A lone tryptophan, flanked by loops rich in hydrophobic side chains, marks this site on a CspA-family cold shock protein from Oxalobacteraceae. Every structure and every effect on binding described here is computed, not measured.

Target sequence: MNEGRIKNFDILKGFGFITRPKGKELFFHWTDVKSHHQGAAVLVGALVNFEISEEKPNRAKNVILVT

The starting design is a helical minibinder of 94 residues: SLEKEAIVNNAIQLADAVAKKFGDKKLSKIAKKVKKVLRKYPLLTNKALDEIAKLRGEIWEVANAPESELSKKKKIKKLIKLLRKVKKTVLEDQ

Co-folded model of the target and the binder:
């Protein structure tokens, strides 16, 4: 399980980056975010868990807000 | 919760962003009203939050559709309708 924080998010372009304590920043698209409510929810600065894409090692998937 | 806060904030940010992107007076008026009601009524039910999150996704897809699929004029028309639904959803939850 990978952990990081949402660094930024461009609402119109629909993507942002996640920072980690170790490693490069990871790209994410808002559709990569899983939420309890329908549709994606992105909060800059929030702690998230995620998986790293095997095909695109600089991209996060299955991004979940840590509560 | 953080997820609920994110849904509201994303809706506010998107309403503002689409108003600025398209520059239409009618769209800007409804976007302003949407931002106002979302900021005023922070205690939304899960049902309302689900609908707002769904509408935000629809707004995003309309705003980002290729011009070959949806003209700017048609985008503005659809965005106004969707933003009115966001406002209605918030007010009816009260």
């Amino acid at each position: 399980m990978n952990e990081g924080r949402i660094k930024n998010f461009d609402i119109l372009k629909g993507f942002g980056f996640i920072t980690r304590p170790k490693g490069k920043e990871l790209f994410f698209h808002w559709t990569d975010v899983k939420s309890h409510h329908q549709g994606a929810a992105v909060l800059v600065g929030a702690l998230v868990n995620f998986e790293i894409s095997e095909e695109k090692p600089n991209r996060a998937k299955n991004v979940i807000l840590v509560t | 919760s953080l997820e609920k806060e994110a849904i509201v904030n994303n809706a506010i940010q998107l309403a503002d962003a689409v108003a600025k992107k398209f520059g239409d007076k009618k769209l800007s008026k409804i976007a302003k009203k949407v931002k106002k009601v979302l900021r005023k009524y922070p205690l939304l039910t899960n049902k309302a939050l689900d609908e707002i999150a769904k509408l935000r996704g629809e707004i995003w897809e309309v705003a980002n559709a290729p011009e070959s699929e949806l003209s700017k004029k048609k985008k503005i028309k659809k965005l106004i309708k969707l933003l009115r639904k966001v406002k209605k959803t918030v007010l009816e939850d009260q």

Binder helices 1 and 3 face the target's Trp30, its loop around Ile11 and Leu12, and its longer loop from Ser35 to Leu43. All edits are in the binder, and each variant is compared with the parent, the best design so far.

The first variant combines D50N and W60R on helix 3. Asp50 hydrogen-bonds to target His37, while Trp60 lies against target Leu12, Gly14, His29 and Trp30 and bonds to the backbone of Ile11 and Leu12. Predicted affinity rises, and both edits are carried forward. Asn50 rests on target Gln38, and Arg60 lies against target Phe9 and Trp30, keeping the Ile11 bond. Arginine's flat, charged tip plausibly suits these aromatic rings, though either edit could be responsible.

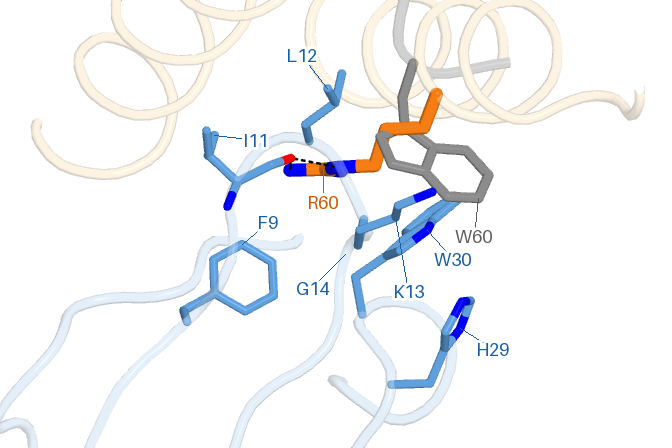
W60R near target Phe9, Ile11 and Trp30, with the old side chain gray, the new one orange and target residues blue. Here and below, any dashes link polar atoms that lie close in one sampled model; a bond that most other predictions lack is treated as absent in the text.

L14W enlarges a helix 1 leucine that touches target Ile11 and Leu12, and G57V replaces a helix 3 glycine that grazes target Trp30. The predicted loss is large, and no reliable binding pose emerges. Added bulk at either position may hold the helices away from the target.

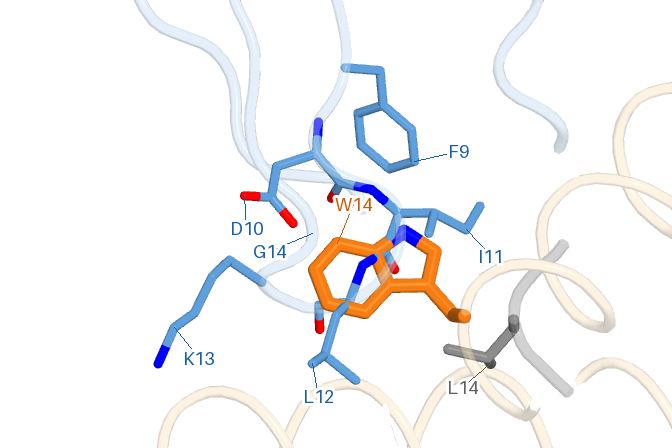
L14W overlaid on the parent's pose, near target Ile11 and Leu12.

K21R alters a helix 1 lysine resting on target Leu12, while R60L replaces the arginine beside target Phe9 and Trp30. This variant is predicted to bind far more weakly and cannot be placed with confidence. Leucine's side chain cannot bond to the target's Ile11 backbone, which is one possible cause.

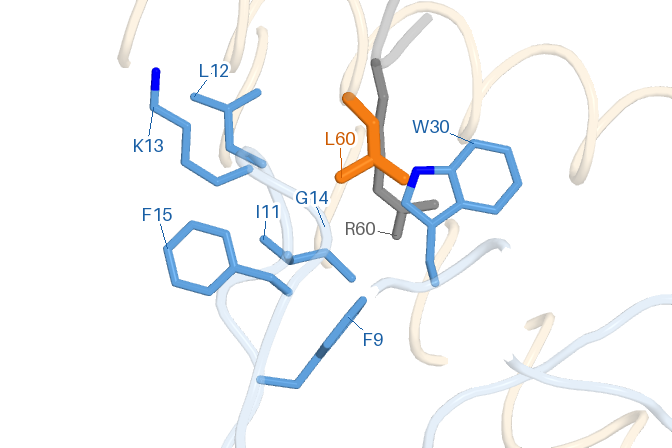
R60L overlaid on the parent's pose, near target Phe9, Ile11 and Trp30.

N46R changes a helix 3 residue at the fringe of target Gln38, and R60K puts lysine by the target's aromatic pair. Predicted affinity falls sharply, leaving the pose uncertain. Positive charge alone may be insufficient at position 60, although Arg46 could also be at fault.

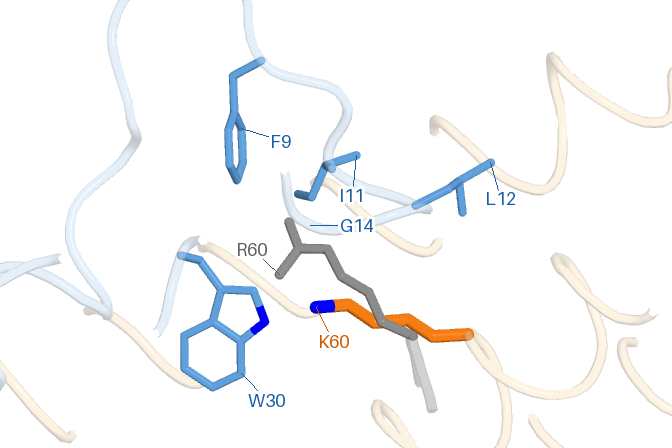
R60K beside target Phe9, Ile11 and Trp30.

K21A shortens the lysine on target Leu12, and N50I makes the neighbor of target Gln38 hydrophobic. The result is a large predicted loss. Ala21 hardly reaches that leucine, and Ile50 has no stable partner. Despite new contacts elsewhere, binder Asn10 loses its bond to the target's Val42 backbone, and binder Ile7 and Ala53 leave target Ala41 and Gly39, suggesting that the helices shift along the longer loop.

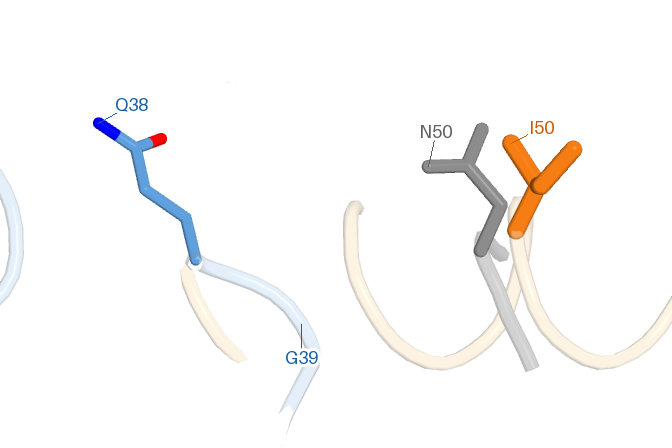
N50I beside target Gln38 and Gly39.

On helix 3, A53D and A63S replace alanines that respectively sit against target Gly39 and skim target Leu12. Binding is predicted to be much weaker, with no dependable pose. An aspartate pressed against the target's backbone would probably be both crowded and poorly solvated.

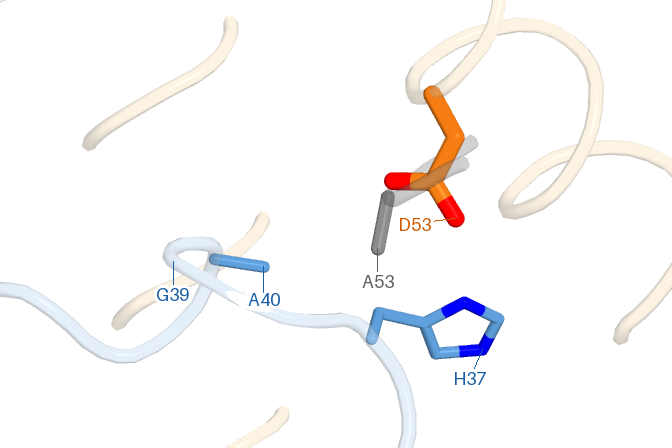
A53D beside target His37, Gly39 and Ala40.

R56Q replaces a helix 3 arginine that hydrogen-bonds to the target's Ala40 backbone, and R84K changes a helix 4 residue with no lasting target contact. The predicted gain is large, and both edits join the parent. Neither new side chain touches the target steadily. Binder Asn64 now meets target Lys13, and binder Lys21 comes near that same positive residue. These contacts do not explain the gain, but the Ala40 bond appears dispensable.

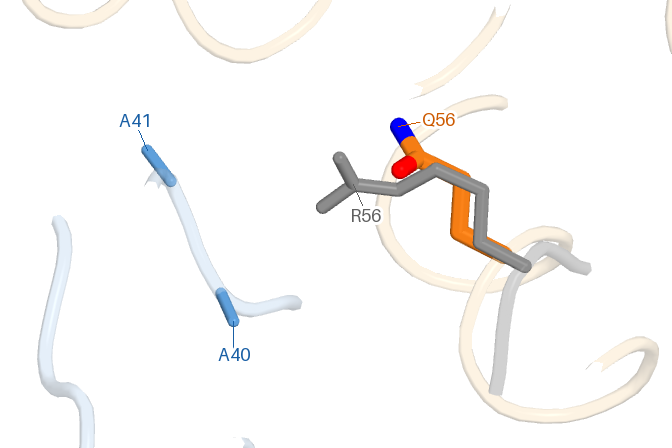
R56Q beside target Ala40 and Ala41.

E3L and A6L sit early in helix 1, where Glu3 touches target Ser35 and bonds to both the side chain and backbone of His36, and Ala6 nestles against target Ala41 and Leu43. Predicted affinity falls steeply, and the pose becomes unreliable. Lost hydrogen bonds, crowding at position 6, or both could account for it.

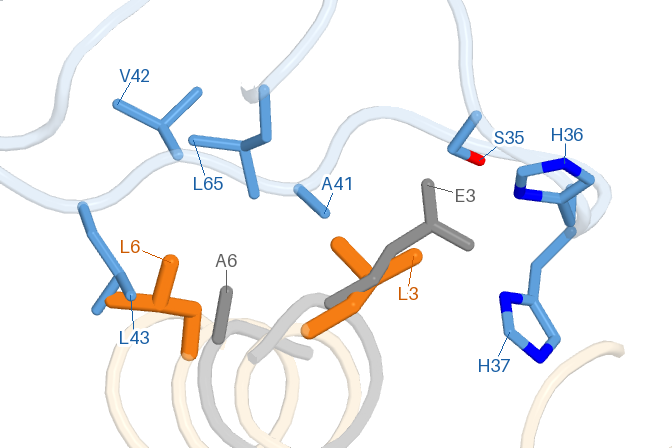
E3L and A6L overlaid on the parent's pose, near target Ser35, His36, Ala41 and Leu43.

V18F enlarges a helix 1 valine that just brushes target Leu12, while R60N shortens the arginine on target Phe9 and Trp30. A large predicted loss follows, without a settled pose. Asparagine, like leucine and lysine, may fail to combine arginine's reach, flat face and hydrogen bonding, but each of those edits has a companion that clouds the comparison.

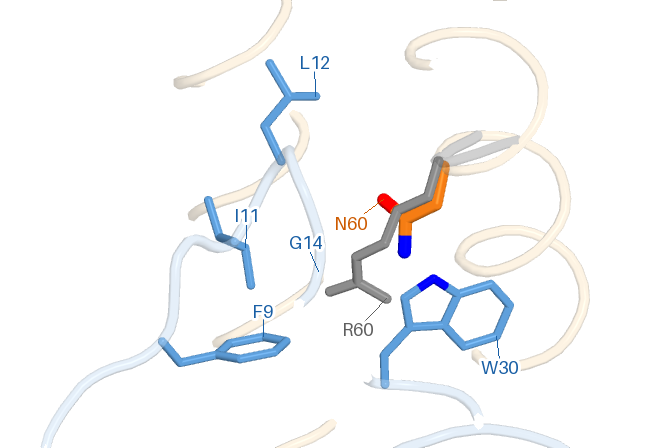
R60N overlaid on the parent's pose, near target Phe9, Ile11 and Trp30.

N9I changes a helix 1 residue in marginal contact with target Leu43, and L49M a helix 3 leucine lying on target His37. The variant is predicted to bind much more weakly. No trustworthy pose remains, and the parent's contacts offer no clear reason for so large an effect.

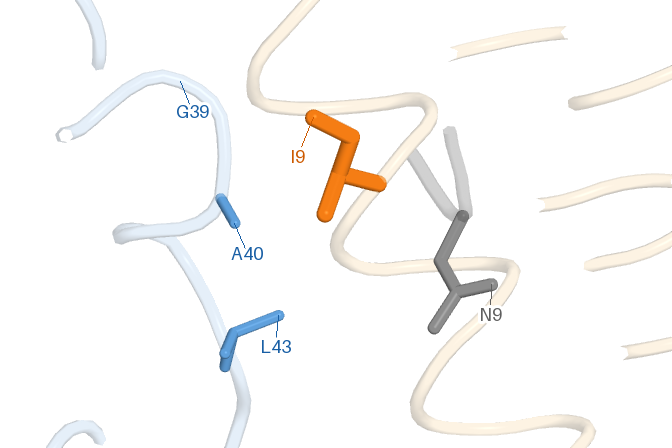
N9I beside target Gly39, Ala40 and Leu43.

E3L, which removes the glutamate bonded to target His36, is next paired with N10Q. In helix 1, Asn10 touches target Ile11 and bonds to the Val42 backbone. Predicted affinity falls far below the parent's, and the binder's placement is uncertain. Glutamine's extra carbon may misplace the amide, though the recurrence of E3L also points to the lost glutamate.

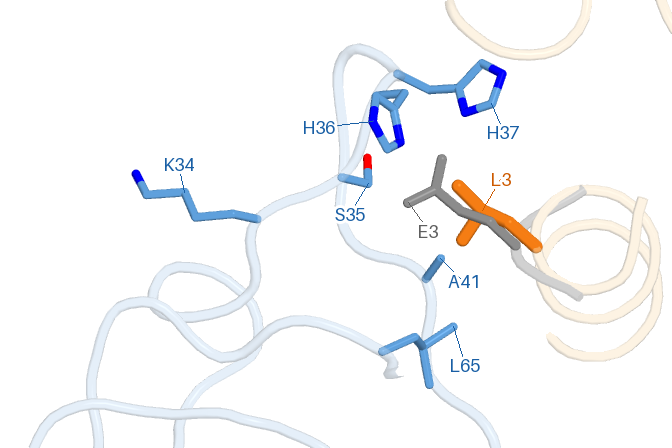
E3L overlaid on the parent's pose, near target Ser35, His36 and His37.

N10M removes the amide bonded to target Val42, and V18Y puts a ring where valine scarcely meets target Leu12. The pair brings a large predicted loss and no convincing pose. Methionine cannot supply that hydrogen bond, and tyrosine may be too bulky.

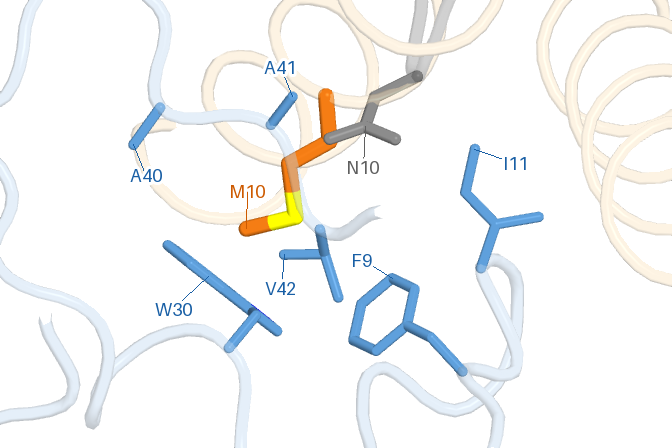
N10M beside target Ile11, Ala41 and Val42.

N10I and N64Y replace asparagines bonded to the target backbone at Val42 and Leu12, respectively; Asn64, on helix 3, also touches target Lys13. Predicted binding is far weaker, with the pose unresolved. All three replacements of Asn10 fit a need for a short polar side chain, although none is tested alone.

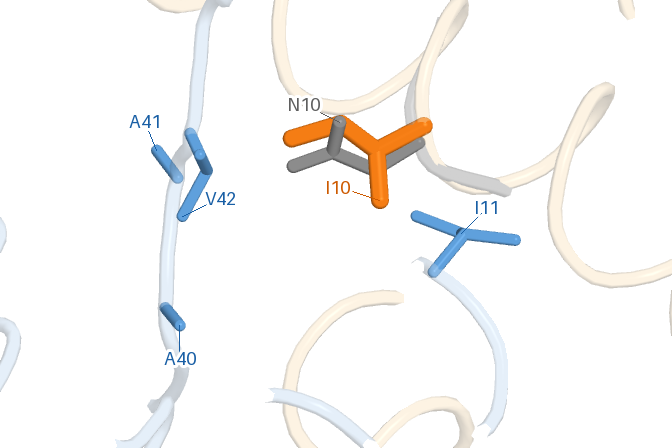
N10I overlaid on the parent's pose, near target Ile11 and Val42.

L2F changes the helix 1 leucine on target Leu43, and N64M the asparagine bonded to target Leu12. Predicted affinity falls a long way. Phe2 meets target Thr67 instead, while Met64 lies against target Leu12 and Lys13 without the hydrogen bond. The new packing seems a poor substitute for the original contacts.

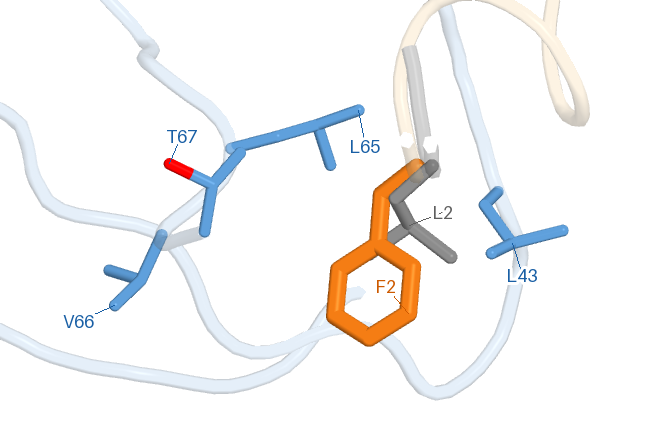
L2F beside target Leu43, Leu65 and Thr67.

V18E and G57R introduce charges at positions that lightly touch target Leu12 and Trp30, respectively. The predicted loss is again large, and the complex is poorly defined. Together with the earlier variants at these positions, this suggests that light contact need not mean spare room.

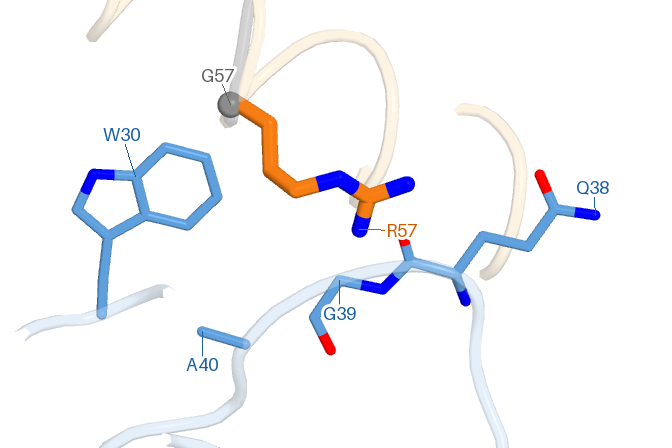
G57R overlaid on the parent's pose, near target Trp30, Gln38 and Gly39.

On helix 3, K54E reverses a charge at the edge of target Gln38, and E61D shortens a glutamate that only grazes target Trp30. This variant is predicted to bind far more weakly and lacks a reliable pose. Such faint contacts leave the result unexplained.

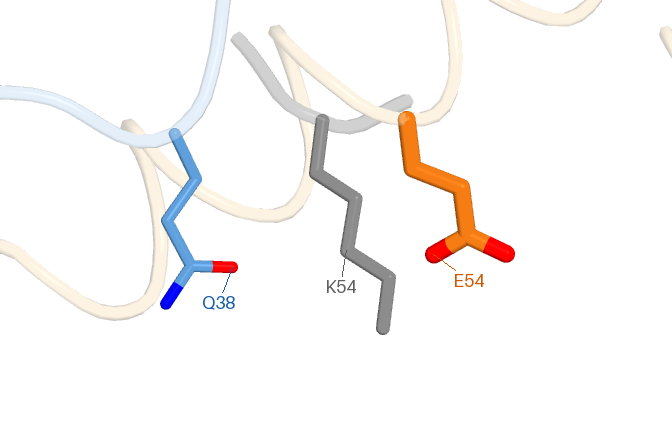
K54E overlaid on the parent's pose, near target Gln38.

The best design carries D50N, R56Q, W60R and R84K, has a confidently modelled interface, and is predicted to bind far more tightly than the start: SLEKEAIVNNAIQLADAVAKKFGDKKLSKIAKKVKKVLRKYPLLTNKALNEIAKLQGEIREVANAPESELSKKKKIKKLIKLLKKVKKTVLEDQ

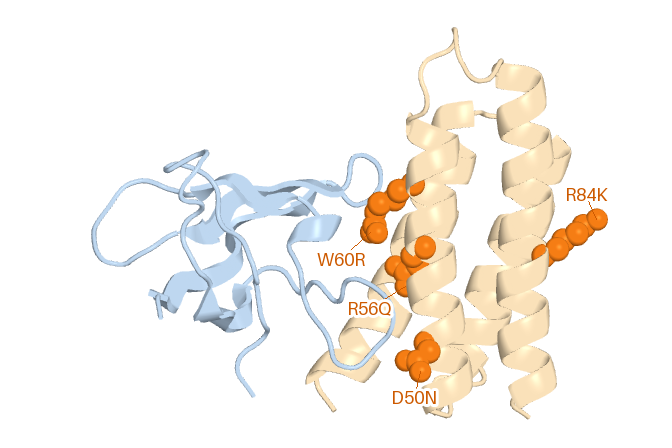
The final complex, with the target pale blue, the binder pale orange and side chains that differ from the start as orange spheres.

The predictions favor arginine at binder position 60, against target Phe9 and Trp30, and polar side chains that reach the target's loop backbone: Glu3 to His36, Asn10 to Val42 and Asn64 to Leu12. Around these, they favor aliphatic packing, with binder Leu2 on target Leu43, Leu14 on target Ile11 and Leu12, and Ile7 and Leu49 on target His37. Alanine suits the close approaches at binder positions 6 and 53, and the preferred design has neutral amides at 50 and 56.

Because the edits come in pairs, each preference is an inference. With that limit, the predictions argue against trading the hydrogen bonds at binder positions 3, 10, 60 and 64 for hydrophobic contact, and against adding bulk or charge at 6, 14, 18, 53 and 57.